# Shaping a minibinder against an Actinoplanes acetyltransferase

The target is a ribosomal-protein-alanine N-acetyltransferase from Actinoplanes. The site consists mostly of strands, including a stretch rich in histidines, with neighbouring loops and helical arginines. All structures and binding effects here are computed, not measured.

Target sequence: MPDGFVIRDAVPGDRDAVLSFWPHPDRFDRRLASSVSGEESLLVAVHGDLTAGIVGIRWDGGCDDAARPLLYALEIRAEQRGRGGGTALIRHVAGLVADRGFAELTLEVEVANAGAIRLYHRLGFVTAGPHRHVWHSGKSCGIADVLIMHGGAGDLARR

Starting binder, 65 residues: MKFSEYTEEQKEVVYQEYIAKLDKAKTSVEFHAVLVEFDEKYGNEGLAIFLDANPEVKARLNRFA

Predicted starting complex, target first:
Amino acid sequence: MPDGFVIRDAVPGDRDAVLSFWPHPDRFDRRLASSVSGEESLLVAVHGDLTAGIVGIRWDGGCDDAARPLLYALEIRAEQRGRGGGTALIRHVAGLVADRGFAELTLEVEVANAGAIRLYHRLGFVTAGPHRHVWHSGKSCGIADVLIMHGGAGDLARR
Amino acid sequence: MKFSEYTEEQKEVVYQEYIAKLDKAKTSVEFHAVLVEFDEKYGNEGLAIFLDANPEVKARLNRFA
Repeated sequence: MPDGFVIRDAVPGDRDAVLSFWPHPDRFDRRLASSVSGEESLLVAVHGDLTAGIVGIRWDGGCDDAARPLLYALEIRAEQRGRGGGTALIRHVAGLVADRGFAELTLEVEVANAGAIRLYHRLGFVTAGPHRHVWHSGKSCGIADVLIMHGGAGDLARR
Repeated sequence: MKFSEYTEEQKEVVYQEYIAKLDKAKTSVEFHAVLVEFDEKYGNEGLAIFLDANPEVKARLNRFA
């Protein structure tokens, strides 16, 4: 039988493993707390005993469009890329979004990330438009050029 | 002149101007465009000072992914 990824809710015990490939301790802690309260969901992909990936869902759509939950923070451990973990996480997210009655989900991806853009197109996301996103981290801020992309939740979940 | 060199009174005038613009923003795209305008006029350092001084703006920004 083919080995697969197990997708589950992140728990506090995942912290060290996640931080080894997603080194954002304050974001992990904040997002995990928000997942316990139900405002967000935070998920990990596990392959055997290895935590291979992470993804988040903001159920309020990041405030622009309450009709489309926001997929964010998708990251796969470098050694595990190309093995379907990102697809597994996205498919699982799409299923959760559909189960809550949403027709679509949204994401933002940096314009320079051609690999992620190709993956999202292959899975059925379509570009909705360009956006300049202000980010803030500690004492730093900046501007990122991103694409907003939308995908059908039912369609993405079946893929 | 760097935004950090403004007096607190000068900074407050600028804050009030931009908070009014942000209050009119109805979408995340409009909200971010106002902050981009601030960055273009006062630089990254100025925008960081603005966000640190105005926690409700920072909180609203954090709610946009």

Each step is compared with the parent sequence, the best design up to that point.

## Helix 2 and the tail

The first step changes S to D at position 28, D to N at 52 and F to R at 64. The variant's predicted affinity increases, and it becomes the parent sequence. In the binder's tail, R64 trades packing on target C63 for a salt bridge with target E108. Binder D28 adds packing on the target's C63–D64 loop, and N52 grazes target G138 and K139. Both new charges also sit near like charges, and no substitution can be credited alone.

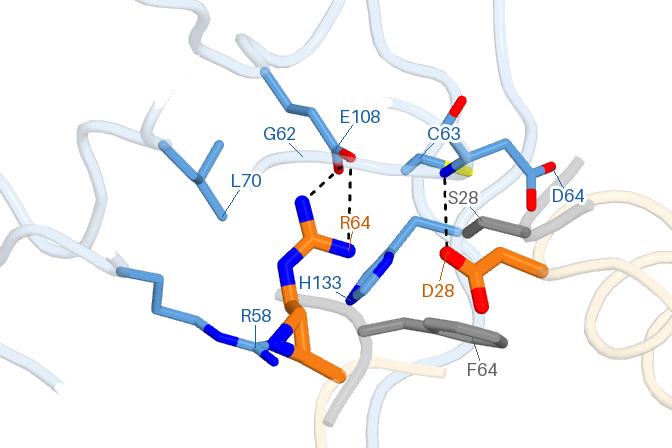
S to D at 28 and F to R at 64 near target R58, C63, D64 and E108, with old side chains gray, new ones orange and target residues blue. Dashes in these pictures mark polar contacts in a single prediction; the text follows the consensus of the predictions, so the two can differ.

Next come T to S at position 27, L to Y at 35 and R to A at 64. This variant is predicted to bind far worse and is dropped. The model cannot place it confidently. Losing the salt bridge to target E108 or disturbing the packing on target V134 could each contribute.

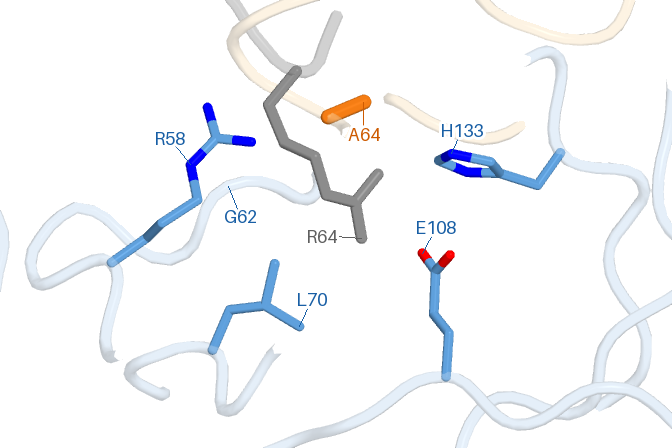
R to A at 64, with target R58, L70, E108 and H133.

With Y to W at position 18 and R to Y at 63, the modelled association seems to improve, and both are carried forward. Binder position 18 has no steady target contact either way, and 63 keeps its backbone hydrogen bond to target R58. Removing a positive charge near that arginine may help, but the contacts offer no clear explanation.

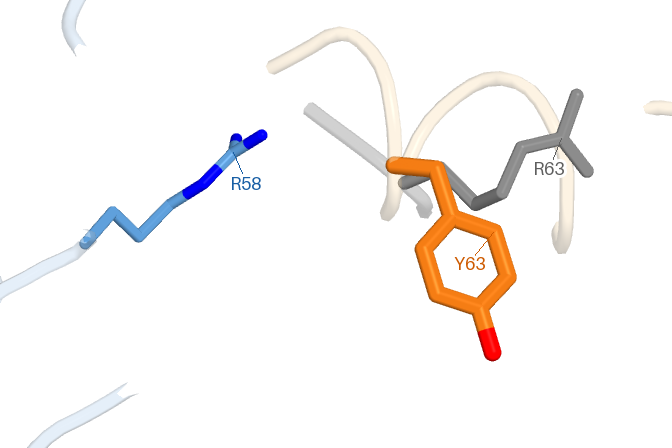
R to Y at 63, with target R58.

## Helices 3 and 4 and their neighbours

Predicted binding after N to D at position 52 is reduced, so the asparagine stays. In the parent, it packs on target K139 and hydrogen-bonds to its backbone, while aspartate only brushes that residue. An amide can donate a hydrogen bond and a carboxylate cannot, which may matter more here than an opposite charge.

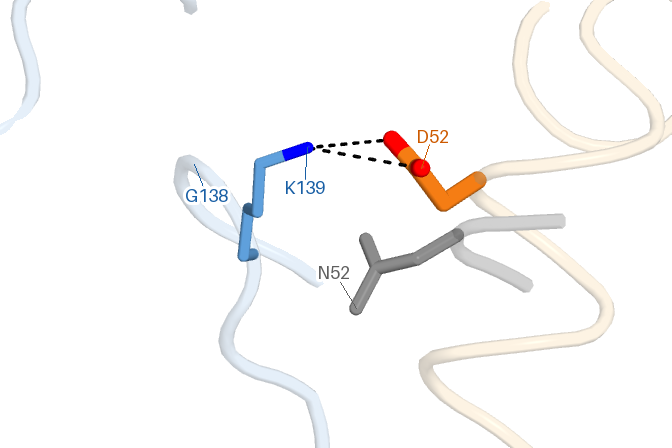
N to D at 52, with target G138 and K139.

Changing N to V at position 44, A to V at 48 and A to V at 65 makes predicted binding far weaker. The valines at 44 and 48 pack on target C141, and 65 gains a backbone hydrogen bond to target R31. However, binder positions 44 and 52 lose their hydrogen bonds to the backbone of target C141 and K139. Greasy contact may be a poor replacement.

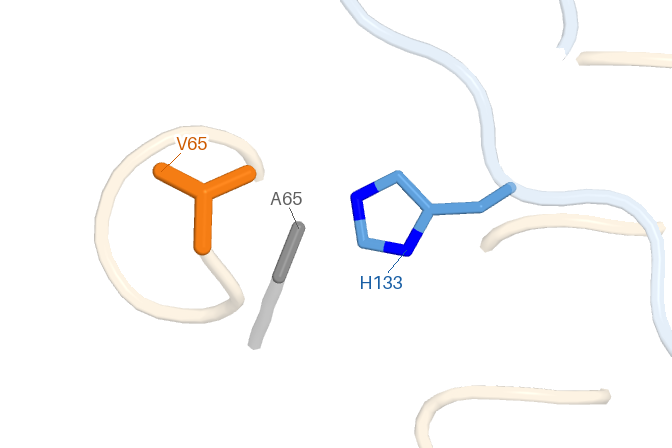
A to V at 65 near target H133, with the old binder laid onto the new pose.

The next step combines V to I at position 29, A to M at 48 and A to L at 65. Predicted affinity decreases, and the parent stands. The methionine spreads across target H136 and K139 through C141, and the leucine reaches target H133. Binder N52 again loses its bond to target K139, suggesting that bulk at 48 may displace it.

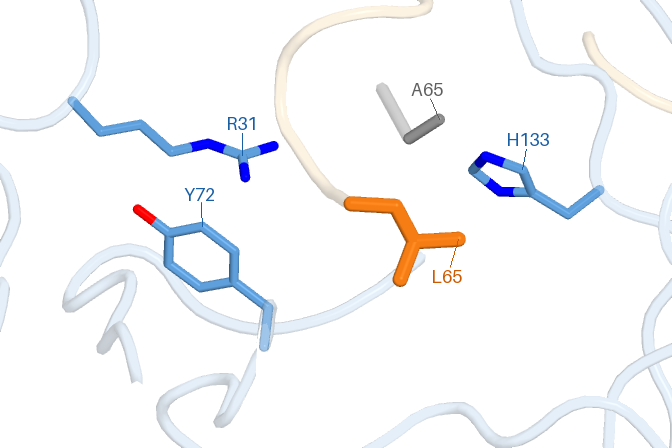
A to L at 65 near target R31, Y72 and H133, with the old binder laid onto the new pose.

With K to S at position 58, the binder is expected to bind far better, and this becomes the parent sequence. The lysine packed on target H136 and bonded to the backbone of target G138. Serine keeps that packing and hydrogen-bonds to H136 itself. The pose shifts, and binder D28 exchanges its awkward proximity to target D64 for a salt bridge with target R58. The short side chain plausibly lets the whole binder settle differently.

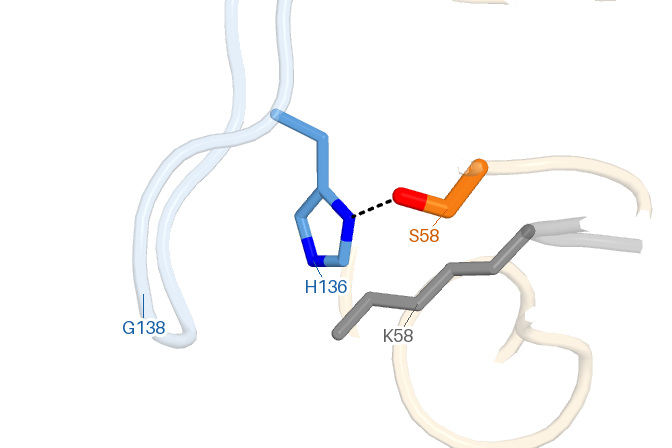
K to S at 58, with target H136 and G138.

With D to A at position 39, A to S at 48 and L to M at 51, the computed association seems to deteriorate sharply. No reliable pose emerges. In the parent, binder D39 rests on target I143 and L51 on target H136 and C141, so several supports change at once and the cause stays uncertain.

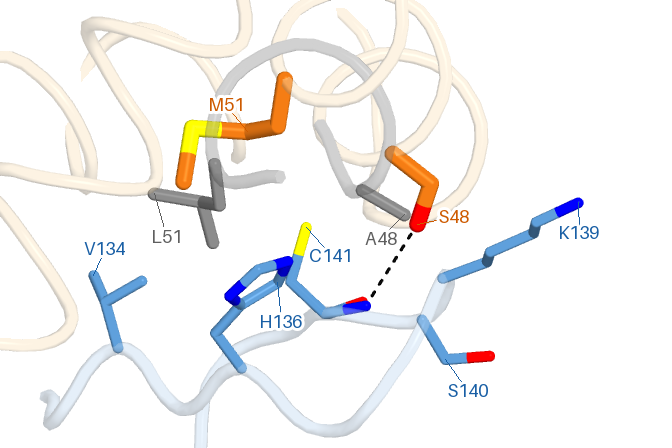
L to M at 51 and A to S at 48, with target V134, H136 and K139 through C141.

## The strand face and the arginines

Predicted binding after L to Y at position 35, now on its own, is greatly reduced. Both side chains pack on target V134, but binder D28 loses its salt bridge with target R58 and returns to target D64. The larger ring probably disturbs how helix 2 sits.

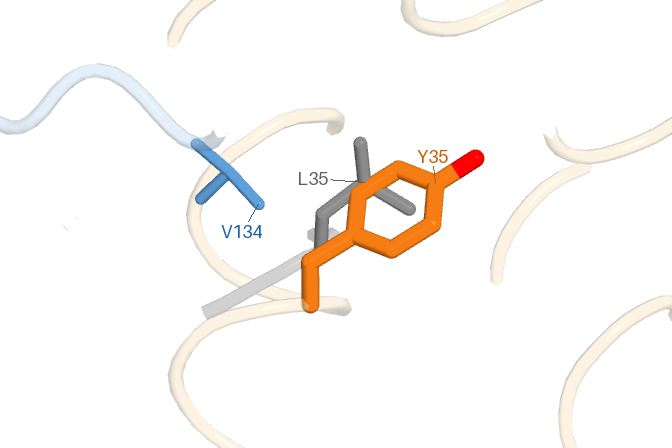
L to Y at 35, with target V134.

Changing V to I at position 36 and Y to F at 63 makes modelled binding weaker. Isoleucine keeps the packing on target R132 and I143. In the current parent, binder Y63 lies against target R31, E40, R58, L70 and Y72, hydrogen-bonding to R31 and E40. Phenylalanine retains the packing without those bonds, so the missing hydroxyl is a suspect, though its effect is not isolated.

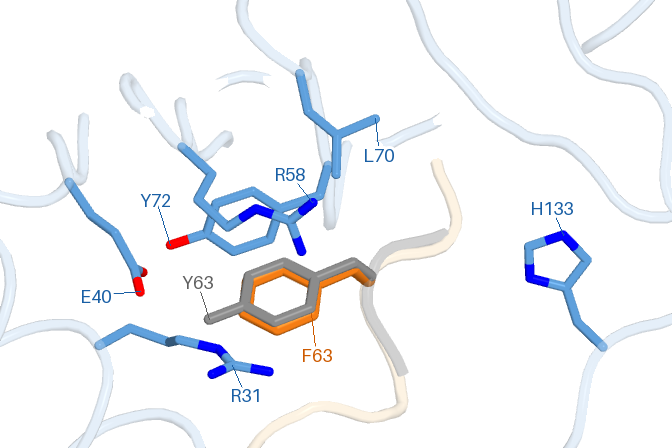
Y to F at 63, with target R31, E40, R58, L70 and Y72.

Another step makes V to F at position 36, E to Q at 40 and Y to F at 63. Predicted affinity decreases greatly. Binder F36 additionally reaches target H133 and V134, while Q40 loses a faint contact with target R132. Position 63 again lacks its hydrogen bonds, and binder positions 28 and 29 lose their backbone pairing with target C63, perhaps because the ring at 36 props helix 2 away.

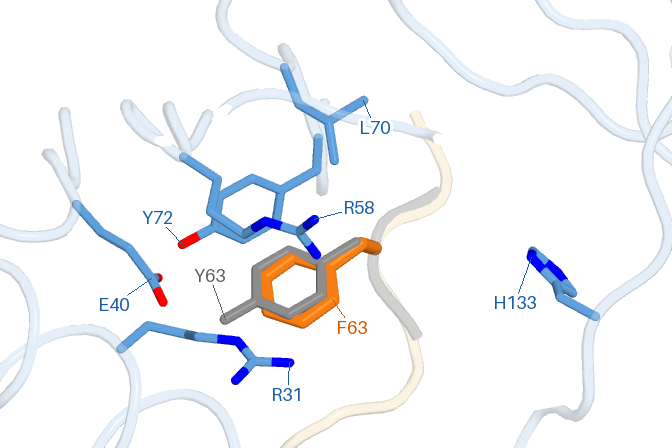
Y to F at 63, with target R31, E40, R58, Y72 and H133.

The variant with A to D at position 59 is predicted to bind about equally, and the parent is retained. Aspartate keeps the backbone bond to target R31 and adds a salt bridge with target R30. The cost of shedding water from both charges may cancel the benefit.

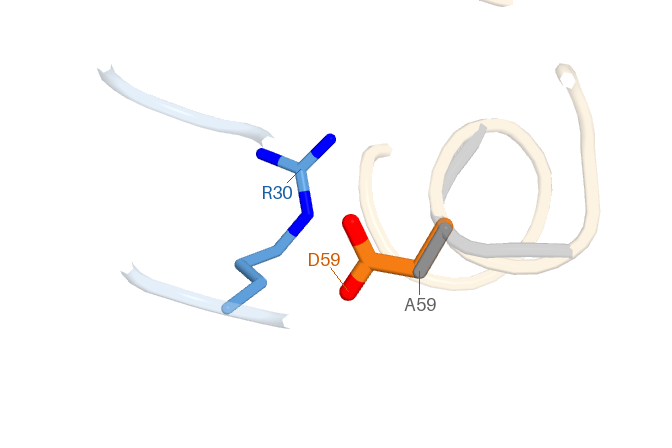
A to D at 59, with target R30.

With Y to E at position 63 and R to E at 64, the predicted association seems to deteriorate greatly. The glutamates form salt bridges with target R30, R31 and R58, but binder E63 loses the ring's packing and approaches target E40, a like charge. Position 64 gives up its salt bridge to target E110 and backbone pairing with target A73. Charge matching apparently cannot replace this fit.

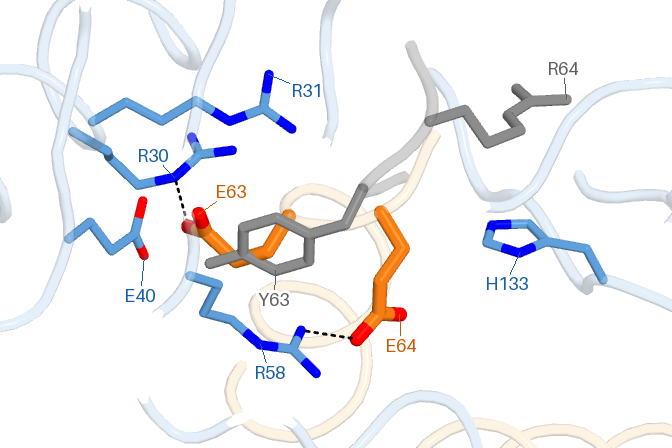
Y to E at 63 and R to E at 64 near target R30, R31, E40 and R58, with the old binder laid onto the new pose.

## The tip of helix 2

Computed binding after D to F at position 28 is greatly reduced. Aspartate bridges to target R58 and pairs its backbone with target G62 and C63. Phenylalanine keeps none of this, making just a backbone bond to target D64. The small acid seems to anchor the helix tip despite nearby target E108.

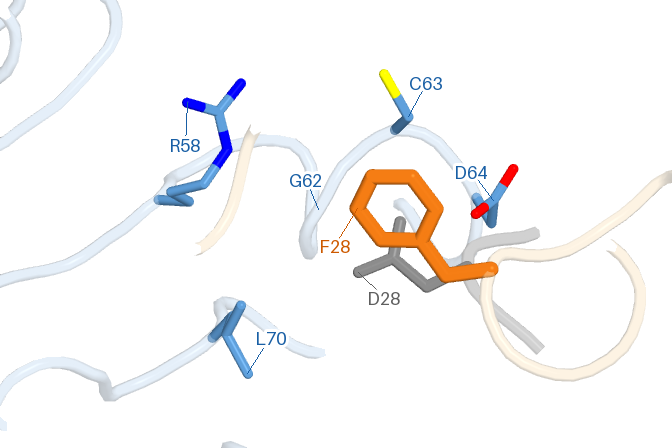
D to F at 28, with target R58, G62, C63 and D64.

Changing D to Y at position 28, Y to W at 63 and A to L at 65 makes predicted binding far weaker. Binder Y28 hydrogen-bonds to target E108 and H131 but loses the salt bridge. The pose shifts: binder W63 leaves the tyrosine's niche, and L65 rests on target R27, whereas alanine packed on target L107 and Y120. The new contacts appear not to repay the lost ones.

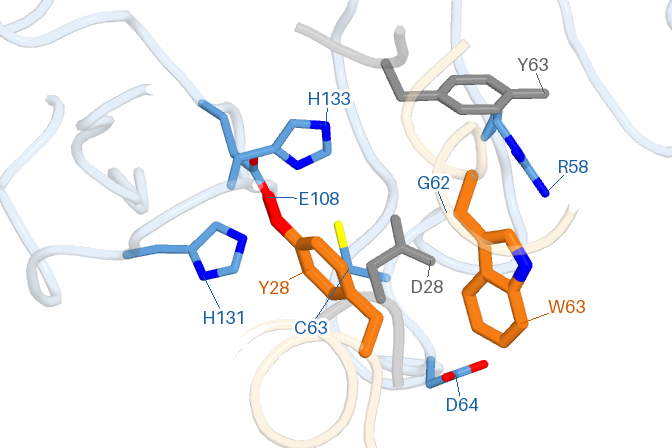
D to Y at 28 and Y to W at 63, with target R58, C63, D64, E108 and H131.

With V to I at position 29 alone, predicted affinity is maintained, and valine stays. Isoleucine preserves the backbone pairing with target C63 and extends its packing to C63 and I148. This position seems to tolerate the extra carbon without profiting from it.

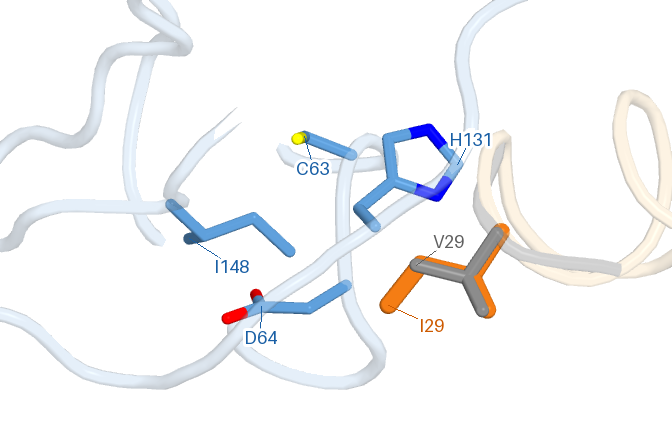
V to I at 29, with target C63, D64, H131 and I148.

## What this target wants

The best design is the one from the seventh step, with a confidently modelled interface and far better predicted binding than the start. It carries W18, D28, N52, S58, Y63 and R64.

Final sequence: MKFSEYTEEQKEVVYQEWIAKLDKAKTDVEFHAVLVEFDEKYGNEGLAIFLNANPEVSARLNYRA

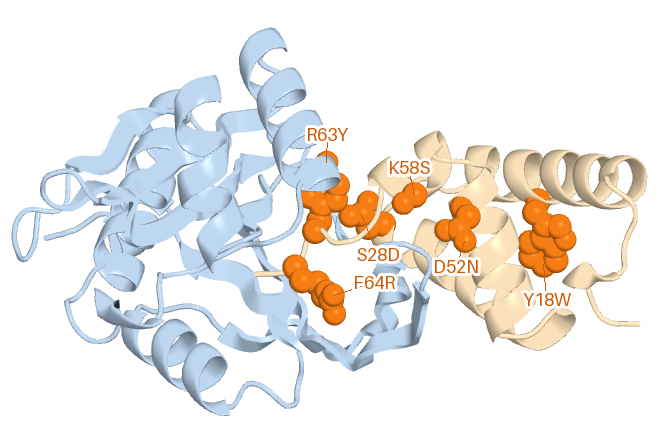
The final complex, with the target pale blue, the binder pale orange and side chains that differ from the start as orange spheres.

On binder helix 2, the predictions favor aspartate at 28 facing target R58, valine or isoleucine at 29, and leucine over tyrosine at 35. Binder H32, V36 and D39 complete the packing on the target's strands, though none is tested alone.

Around target H136 and K139, they favor neutral hydrogen-bond donors: asparagine at binder position 52 and a short serine at 58. In the tail, they favor keeping tyrosine at 63 between target R31 and E40, arginine at 64 by target E110 and alanine at 65, although this evidence comes from combined substitutions.

The predictions argue against aromatic rings at 28 and 35, an acid at 52 and, less cleanly, extra bulk at 36, 48 or 65 and an acidic tail. Added packing or salt bridges bring no predicted gain when they cost the hydrogen bonds that appear to set the pose.